User: How can an antibody grip a largely helical surface where acidic side chains lie among arginines and small hydrophobic patches? The target is an ABM domain-containing protein from Aeromicrobium.

Target: MSEIVPEAVLHAATSVALVGTARARPGRADELERTLRSFLVPTRAEAGCRVYELHHGPDGDLRFYEQWADGAALAAHLATPTMQEFLDRRHELLAGDLEVTFWTPLEPVPTPDEA

Starting Fv: VH: QVQLQQSGAELVKPGASVKLSCKASGYTFTDYSIYWVKQRPGQGLEWIGEIIPSDDETNFNEKFKSKATLTVDKSSSTAYMQLSSLTSEDSAVYYCTRGYLMRYWGQGTLVTVSA VL: DIQMTQSPASLSVSVGETVTITCRASENIIPFLAWYQQKQGKSPQLLVYAASNLADGVPSRFSGSGSGTQYSLKINSLQSEDFGSYYCQHNLSDNITFGGGTKLEIK

Here is the predicted structure of the unmutated complex.
């Protein structure tokens, strides 16, 4: 793993989106899915989480899309014990590493608390 | 019990190479990254690089990219670091440690570079 | 690269006292900070991760705090086994950086 999150992303004062792929090791696909699904409800409840979605990809990988109110909200999410423990153990489940691209939304999704 | 057993002290001449080993036990070797850390006498810690045993991917501190080579032998659950073109600046204790959070550390290998 | 500056470099204290060690980052590292203890002649051991989470088995007299560029490790009611060196570490971005260390000595 060469980079967790670029510093420029963590300092963004505006919305951050990310698109990612998680590929399971042979025999670990069900466990990887259960693990990533277990993050959905708690993460959606975090301050500044605007979108947190998980999808099946066409070849059995998992695809995720996230949108955060700003870089600080994303950073707080990654600093949670749950995310830190996942990062520590991720190679138990992953073939290779997470593949993540960070994007700036053209029309950010508002949160109910910000409306 | 997780253990990282490192190879013994090395006394080497400037310009030579040395290969240090880190044998893992008490867990599935391919489930965690192995990180390497340098500590010069009386000084702090420096991260050298990471190797992901499941796919042999490496990530380096740019300072060490031309100095260190990281490899693994999955059949013996052993990680290796080769240090090349040794100078007195390379005299240090070298640690291996497991995982992103660096919870488990080897005992260290002292490398002394002396003319 | 992000530089981590620890203070003090060394500290002489007695058993039972409360100690605070600080770590300053050259840039905002948004609590991606860990603390390690290294007793003389031993390898480092994880104490705290993500600024404030105690690692398993670490006594509750240790606590971490901070955010942004300033972080602290506090040791309440210091015990004889707490002497040694302490290092902060960040793992934000694609590089890992340690502080220069704080040596905690018996007064």
């Amino acid at each position: 793993m060469s980079e967790i999150v670029p510093e420029a992303v963590l300092h963004a004062a505006t919305s951050v989106a990310l698109v990612g792929t998680a590929r399971a090791r042979p025999g670990r696909a069900d466990e990887l899915e259960r693990t990533l699904r277990s993050f959905l409800v708690p993460t959606r409840a975090e301050a500044g989480c605007r979108v947190y979605e998980l999808h099946h990809g066409p070849d059995g990988d998992l695809r995720f899309y996230e949108q955060w109110a700003d870089g600080a909200a994303l950073a707080a999410h990654l600093a949670t014990p749950t995310m830190q423990e996942f990062l520590d153990r991720r190679h138990e489940l992953l073939a290779g590493d997470l593949e993540v691209t960070f994007w700036t939304p053209l029309e950010p999704v508002p949160t109910p608390d910000e409306a | 019990q997780v253990q990282l057993q490192q190879s013994g002290a090395e006394l080497v001449k400037p310009g030579a190479s040395v290969k240090l080993s880190c044998k893992a036990s008490g867990y599935t070797f391919t489930d965690y990254s192995i990180y390497w850390v340098k500590q010069r006498p009386g000084q702090g810690l420096e991260w050298i690089g990471e190797i992901i045993p499941s796919d042999d991917e490496t990530n380096f501190n740019e300072k060490f990219k031309s100095k260190a080579t990281l490899t693994v032998d999955k059949s013996s659950s052993t990680a290796y670091m080769q240090l090349s073109s040794l100078t007195s600046e390379d005299s240090a204790v070298y640690y291996c440690t497991r995982g992103y959070l660096m919870r488990y550390w080897g005992q260290g290998t002292l490398v002394t570079v002396s003319a | 690269d992000i530089q981590m500056t620890q203070s003090p470099a060394s500290l002489s204290v007695s058993v039972g006292e409360t100690v605070t060690i600080t770590c300053r980052a050259s840039e905002n590292i948004i609590p991606f900070l860990a603390w390690y203890q290294q007793k003389q002649g031993k390898s480092p051991q994880l104490l705290v991760y993500a600024a404030s989470n105690l690692a398993d088995g670490v006594p509750s007299r240790f606590s971490g705090s901070g955010s942004g560029t300033q972080y602290s490790l506090k040791i309440n009611s210091l015990q004889s086994e707490d002497f040694g060196s302490y290092y902060c570490q960040h793992n934000l971005s694609d590089n890992i950086t340690f502080g220069g260390g704080t040596k905690l000595e018996i007064k």

Expert: It must pair the charges it buries while fitting the nonpolar patches. All structures and outcomes here are computed, with nothing measured experimentally. Numbering runs sequentially along each chain, and each design is compared with the best so far, the incumbent.

User: What happens with heavy-chain p.Ser54Gly and p.Met102Trp plus light-chain p.Ile30Leu and p.Phe32Leu?

Expert: This design is predicted to bind far worse. In the incumbent, CDR-L1 Ile30 and Phe32 cover target Leu10, Ala75, Leu78 and Ala79, while both heavy-chain positions contribute little contact. Reshaping that hydrophobic cover may hurt, but no reliable pose emerges to show it.

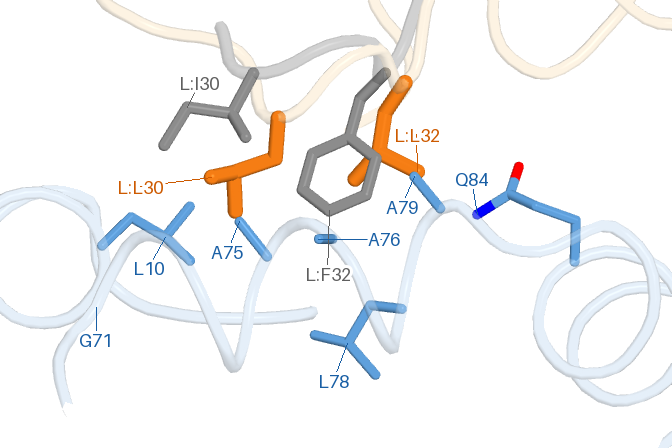
Light-chain p.Phe32Leu and p.Ile30Leu are overlaid on the earlier pose, old side chains gray and new orange, with target residues including Leu10, Ala75 and Leu78 blue. Here and below, any dashes link polar atoms that lie close in one sampled model; a bond that most other predictions lack is treated as absent in the text.

User: And heavy-chain p.Leu101Gly with light-chain p.Pro31Arg?

Expert: They are expected to reduce affinity sharply. CDR-H3 Leu101 rests against target Asp88 and hydrogen-bonds to it through the backbone; CDR-L1 Pro31 meets target Ala79. The new arrangement is uncertain, but adding glycine and removing proline could loosen both loops.

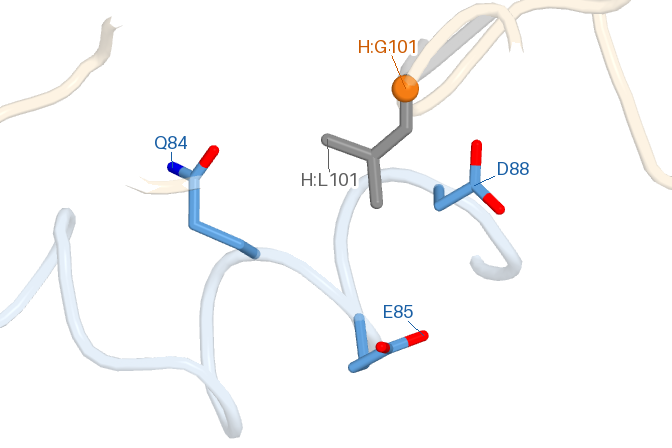
Heavy-chain p.Leu101Gly is laid onto the earlier pose near target Gln84, Glu85 and Asp88.

User: What about heavy-chain p.Ser33Asp and p.Ser54Gln?

Expert: The pair is predicted to boost binding and becomes the incumbent. In CDR-H1, Asp33 keeps serine's hydrogen bond to target His91 and adds a salt bridge to target Arg90. In CDR-H2, where serine had no steady partner, the longer Gln54 hydrogen-bonds to the backbone of target Leu94 and Gly96. Either gain could be responsible.

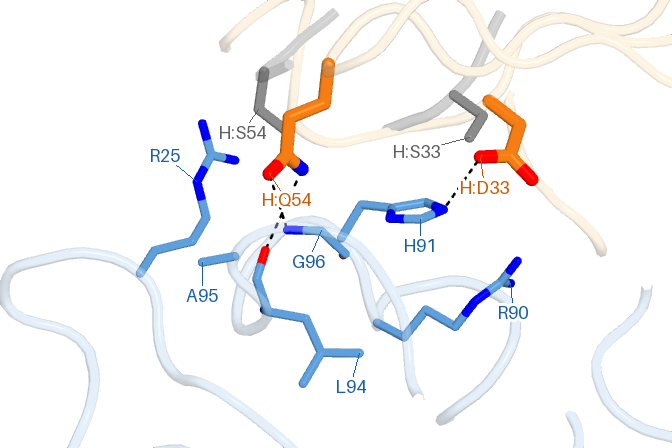
Heavy-chain p.Ser33Asp and p.Ser54Gln appear with target Arg90, His91, Leu94 and Gly96.

User: How about heavy-chain p.Asp33Glu with light-chain p.Ile30Val, p.Phe32Tyr and p.Leu92Val?

Expert: These are predicted to be strongly deleterious, leaving no dependable pose. Though conservative, they lengthen the partner of target Arg90 and reshape the light-chain surface against target Leu10, Ala75 and Leu78, so small misfits may accumulate.

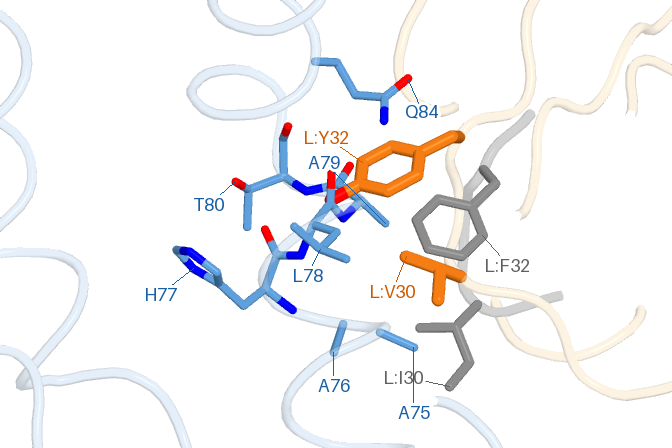
Light-chain p.Phe32Tyr and p.Ile30Val are superimposed on the earlier pose beside target Ala75, Leu78 and Ala79.

User: And heavy-chain p.Gly99Ser with p.Leu101Asp?

Expert: They are predicted to destabilize the complex greatly. CDR-H3 Gly99 only grazes target Asp88, whereas Leu101 lies against it. A carboxylate there would plausibly repel that acid, although the new geometry is unresolved.

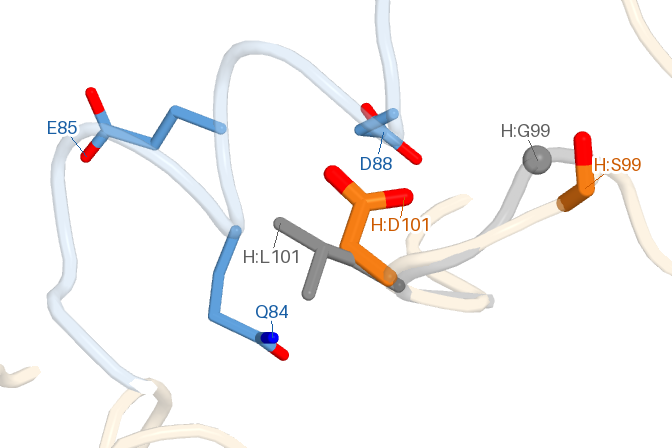
Heavy-chain p.Leu101Asp and p.Gly99Ser are set on the earlier pose near target Glu85 and Asp88.

User: What do light-chain p.Tyr49Lys and p.Leu92Ile do?

Expert: Much worse binding is predicted, without a trustworthy pose. Framework Tyr49 contacts target Pro81 and hydrogen-bonds to target Glu85, while CDR-L3 Leu92 meets target Leu10. Lysine's charge may not compensate for losing the ring, or isoleucine's branching may fit poorly.

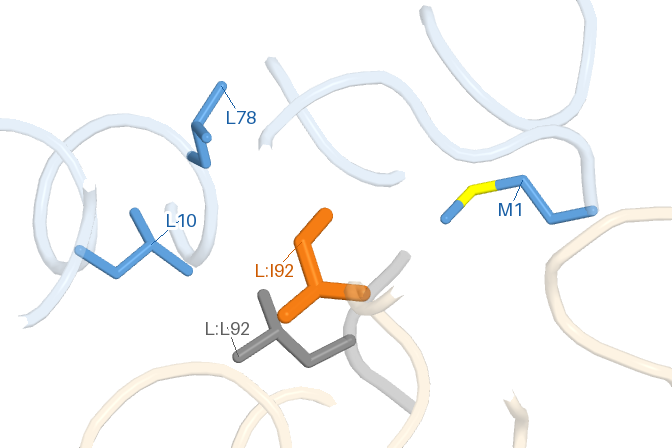
Light-chain p.Leu92Ile is shown with target Met1, Leu10 and Leu78.

User: And heavy-chain p.Asp31Arg with p.Leu101Ile?

Expert: This design is predicted to be neutral, so the incumbent stays. CDR-H1 Arg31 trades a salt bridge with target Arg25 for like-charge proximity, but removes an acid beside target Glu92 and hydrogen-bonds to target His91's backbone. Ile101 preserves the contacts with target Asp88. The pose shifts and other hydrogen bonds disappear, so gains and losses may cancel.

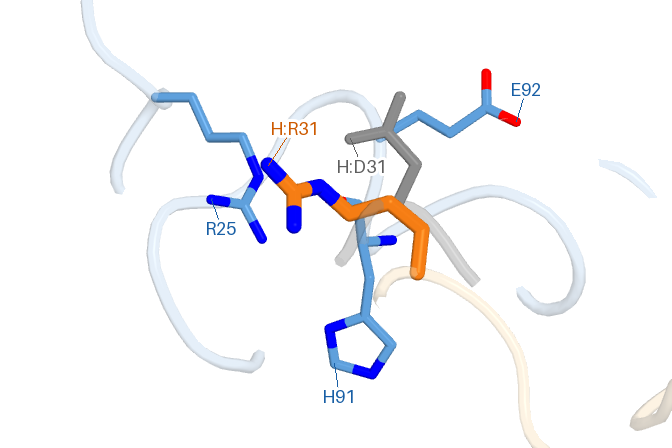
Heavy-chain p.Asp31Arg appears among target Arg25, His91 and Glu92.

User: What about heavy-chain p.Tyr100Pro and p.Leu101Ser?

Expert: They are predicted to diminish binding severely. CDR-H3 Tyr100 lies across target Gln84, Leu87 and Asp88, and both replaced residues hydrogen-bond to that aspartate through their backbones. No clear pose results, but proline lacks an amide hydrogen and both substitutions remove packing surface.

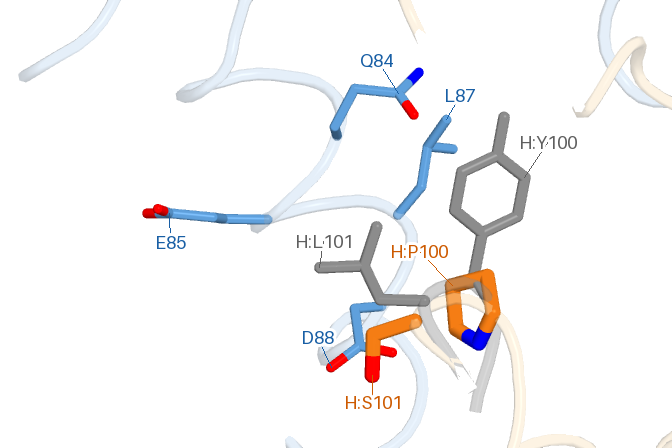
Heavy-chain p.Tyr100Pro and p.Leu101Ser are overlaid on the earlier pose by target Gln84, Leu87 and Asp88.

User: How do heavy-chain p.Ile52Asn and light-chain p.Phe32Met, p.Ser93Thr and p.Asp94Ser fare?

Expert: Together they are expected to enhance affinity, and all carry forward. CDR-L3 Ser94 removes an acid near target Glu3, plausibly easing repulsion, while neighboring Thr93 remains peripheral. Light-chain Met32 keeps target Leu78 and Ala79 but releases Ala75, and heavy-chain Asn52 still meets target His91. Light-chain Glu27 also gains a hydrogen bond to target His11. No substitution can be credited alone.

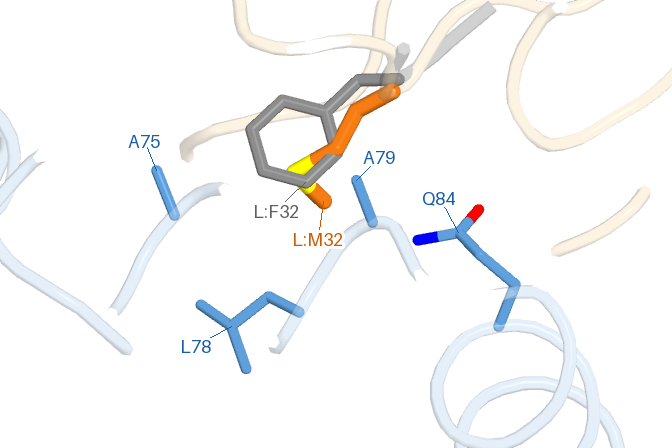
Light-chain p.Phe32Met is drawn with target Ala75, Leu78 and Ala79.

User: And heavy-chain p.Tyr32Phe and p.Asp33His with light-chain p.Tyr49Val and p.Asn53Gly?

Expert: The design is predicted to bind far worse and cannot be placed reliably. It removes the tyrosine hydroxyls serving target Glu92 and Glu85, the acid paired with target Arg90, and CDR-L2 Asn53's side chain against target Pro81. Any of these losses could matter.

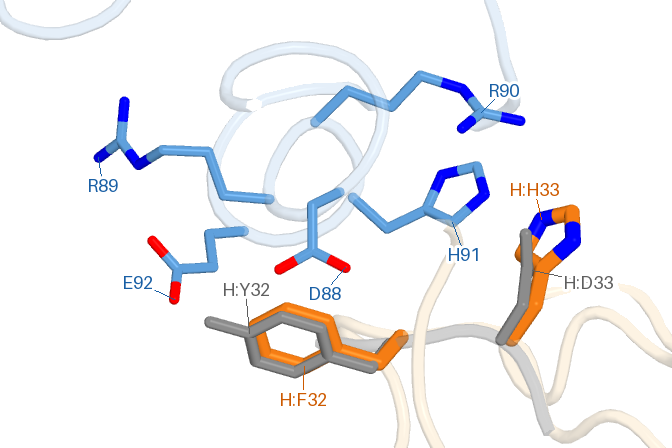
Heavy-chain p.Tyr32Phe and p.Asp33His are laid onto the earlier pose near target Arg90, His91 and Glu92.

User: What about heavy-chain p.Tyr32Arg, p.Asn52Ser and p.Gln54Arg with light-chain p.Ile30Leu?

Expert: A large drop in affinity is expected. The original heavy-chain residues engage the target between Asp88 and Leu94, and light-chain Ile30 now touches target Ala76. Extra arginines might crowd a stretch that has its own, but the uncertain pose leaves this speculative.

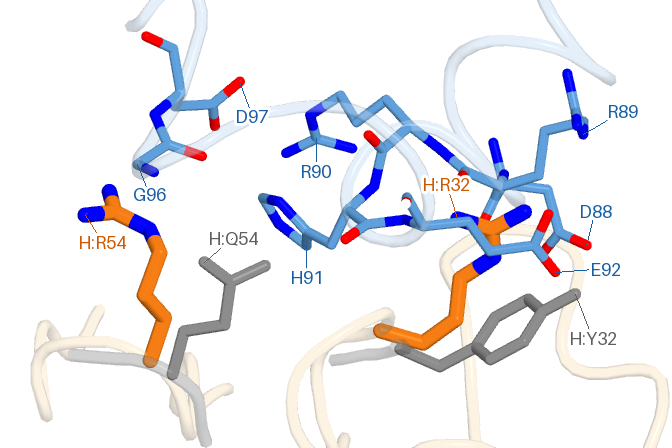
Heavy-chain p.Gln54Arg and p.Tyr32Arg are superimposed on the earlier pose beside target Arg89, His91 and Glu92.

User: And heavy-chain p.Tyr32Glu with light-chain p.Met32Val?

Expert: They are predicted to destabilize the complex markedly. CDR-H1 Tyr32 lay against target Asp88, Arg89 and Glu92, hydrogen-bonding to the last; glutamate loses those contacts and probably repels both acids. Light-chain Val32 meanwhile exchanges contact with target Leu78 for Gln84.

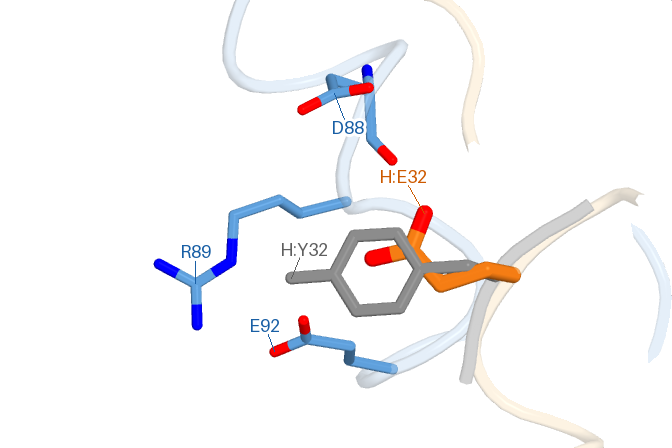
Heavy-chain p.Tyr32Glu is shown with target Asp88, Arg89 and Glu92.

User: How about heavy-chain p.Tyr32Ile with light-chain p.Ile30Val, p.Pro31Val and p.Ala50Tyr?

Expert: This combination is predicted to be highly deleterious. Isoleucine cannot reproduce tyrosine's hydrogen bond to target Glu92, and a ring may not fit where CDR-L2 Ala50 meets target Pro81. Without a credible pose, the CDR-L1 changes near target Ala76 and Ala79 remain suspects too.

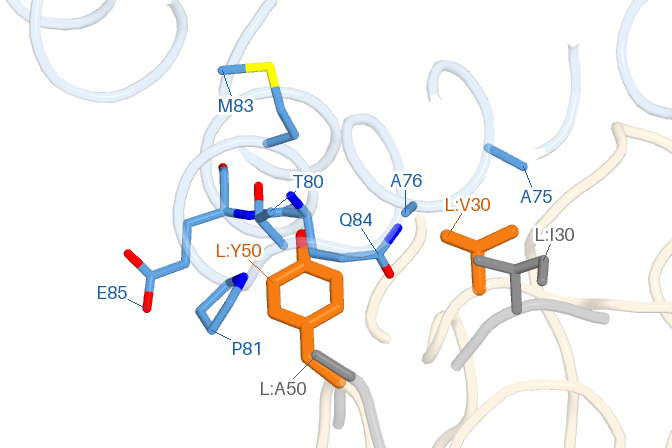
Light-chain p.Ala50Tyr and p.Ile30Val are set on the earlier pose near target Ala76, Pro81 and Gln84.

User: What do heavy-chain p.Tyr32Arg and p.Leu101Val do?

Expert: They are predicted to diminish binding greatly. Arg32 retains tyrosine's packing partners and forms salt bridges with target Asp88 and Glu92, but approaches target Arg89. Heavy-chain Arg103 loses its own bridge to that aspartate, and Val101 no longer reaches target Gln84. New salt bridges apparently need not repay what accompanies them.

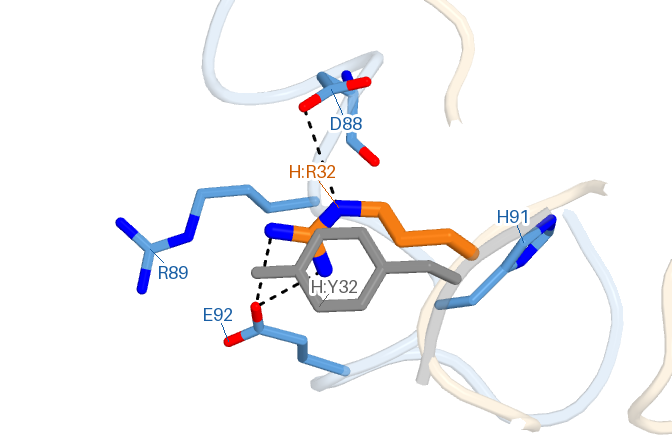
Heavy-chain p.Tyr32Arg appears beside target Asp88, Arg89 and Glu92.

User: And heavy-chain p.Gln54Thr with p.Gly99Ser?

Expert: This design is predicted to bind worse. Gln54 now hydrogen-bonds to the backbone of target His91 and Leu94, whereas the shorter threonine merely brushes target Ala95. Ser99 gains a hydrogen bond to target Asp88, seemingly too little compensation, and heavy-chain Tyr32 loses its packing there.

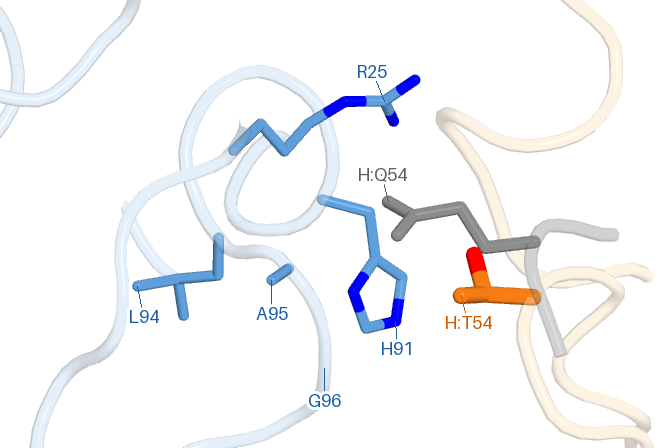
Heavy-chain p.Gln54Thr is drawn with target His91, Leu94 and Ala95.

User: What about light-chain p.Ile30Gly and p.Thr93Ile?

Expert: The pair is predicted to be beneficial and becomes the incumbent. Where threonine only skimmed the target, CDR-L3 Ile93 settles against target Ile4 and Leu87. Gly30 gives up packing against target Ala76. Heavy-chain Arg103 gains a salt bridge to target Glu85 as light-chain Tyr49 releases it. Added hydrophobic burial plausibly helps, though neither substitution is isolated.

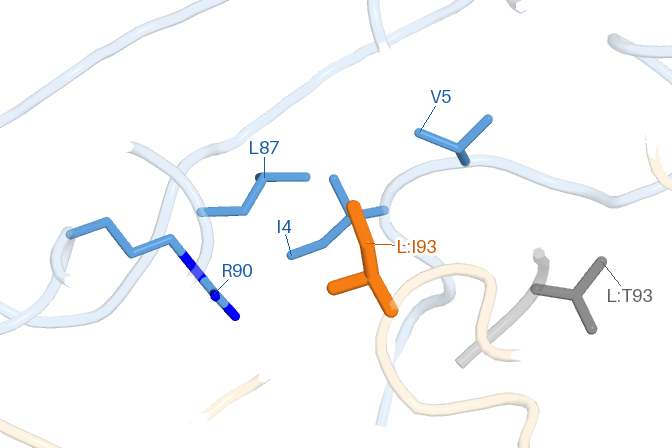
Light-chain p.Thr93Ile is shown near target Ile4 and Leu87, with the old binder laid onto the new pose.

User: Which design is best overall?

Expert: It is this incumbent: VH: QVQLQQSGAELVKPGASVKLSCKASGYTFTDYDIYWVKQRPGQGLEWIGEINPQDDETNFNEKFKSKATLTVDKSSSTAYMQLSSLTSEDSAVYYCTRGYLMRYWGQGTLVTVSA VL: DIQMTQSPASLSVSVGETVTITCRASENIGPMLAWYQQKQGKSPQLLVYAASNLADGVPSRFSGSGSGTQYSLKINSLQSEDFGSYYCQHNLISNITFGGGTKLEIK

It carries heavy-chain p.Ser33Asp, p.Ile52Asn and p.Ser54Gln, with light-chain p.Ile30Gly, p.Phe32Met, p.Ser93Ile and p.Asp94Ser. It is predicted to bind far better than the start, with a confidently modelled interface.

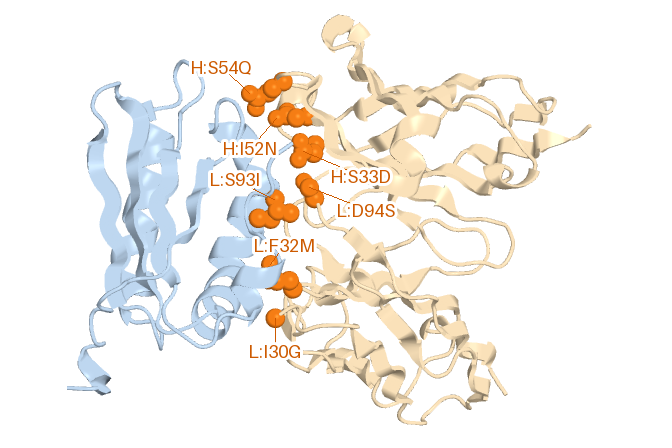
The whole final complex shows the target pale blue, the binder pale orange and side chains differing from the start as orange spheres.

User: What does this target want from a binder?

Expert: The predictions favor a heavy chain that surrounds target Asp88 with Tyr32, Tyr100, a leucine-sized hydrophobe at 101 and positively charged Arg103. They also favor polar heavy-chain residues at 33 and 54: aspartate for target His91, although its bridge to target Arg90 is absent from the final model, and glutamine to reach the target's backbone. On the light chain, they favor nonpolar side chains at 32, 92 and 93 against target Leu78, Leu10, Ile4 and Leu87, with an uncharged residue at 94; position 30 can be glycine.

They disfavor designs that replace heavy-chain Tyr32 or light-chain Tyr49, shrink heavy-chain Leu101, or add acids beside target Asp88. Because the substitutions come in groups, each positional preference remains an inference.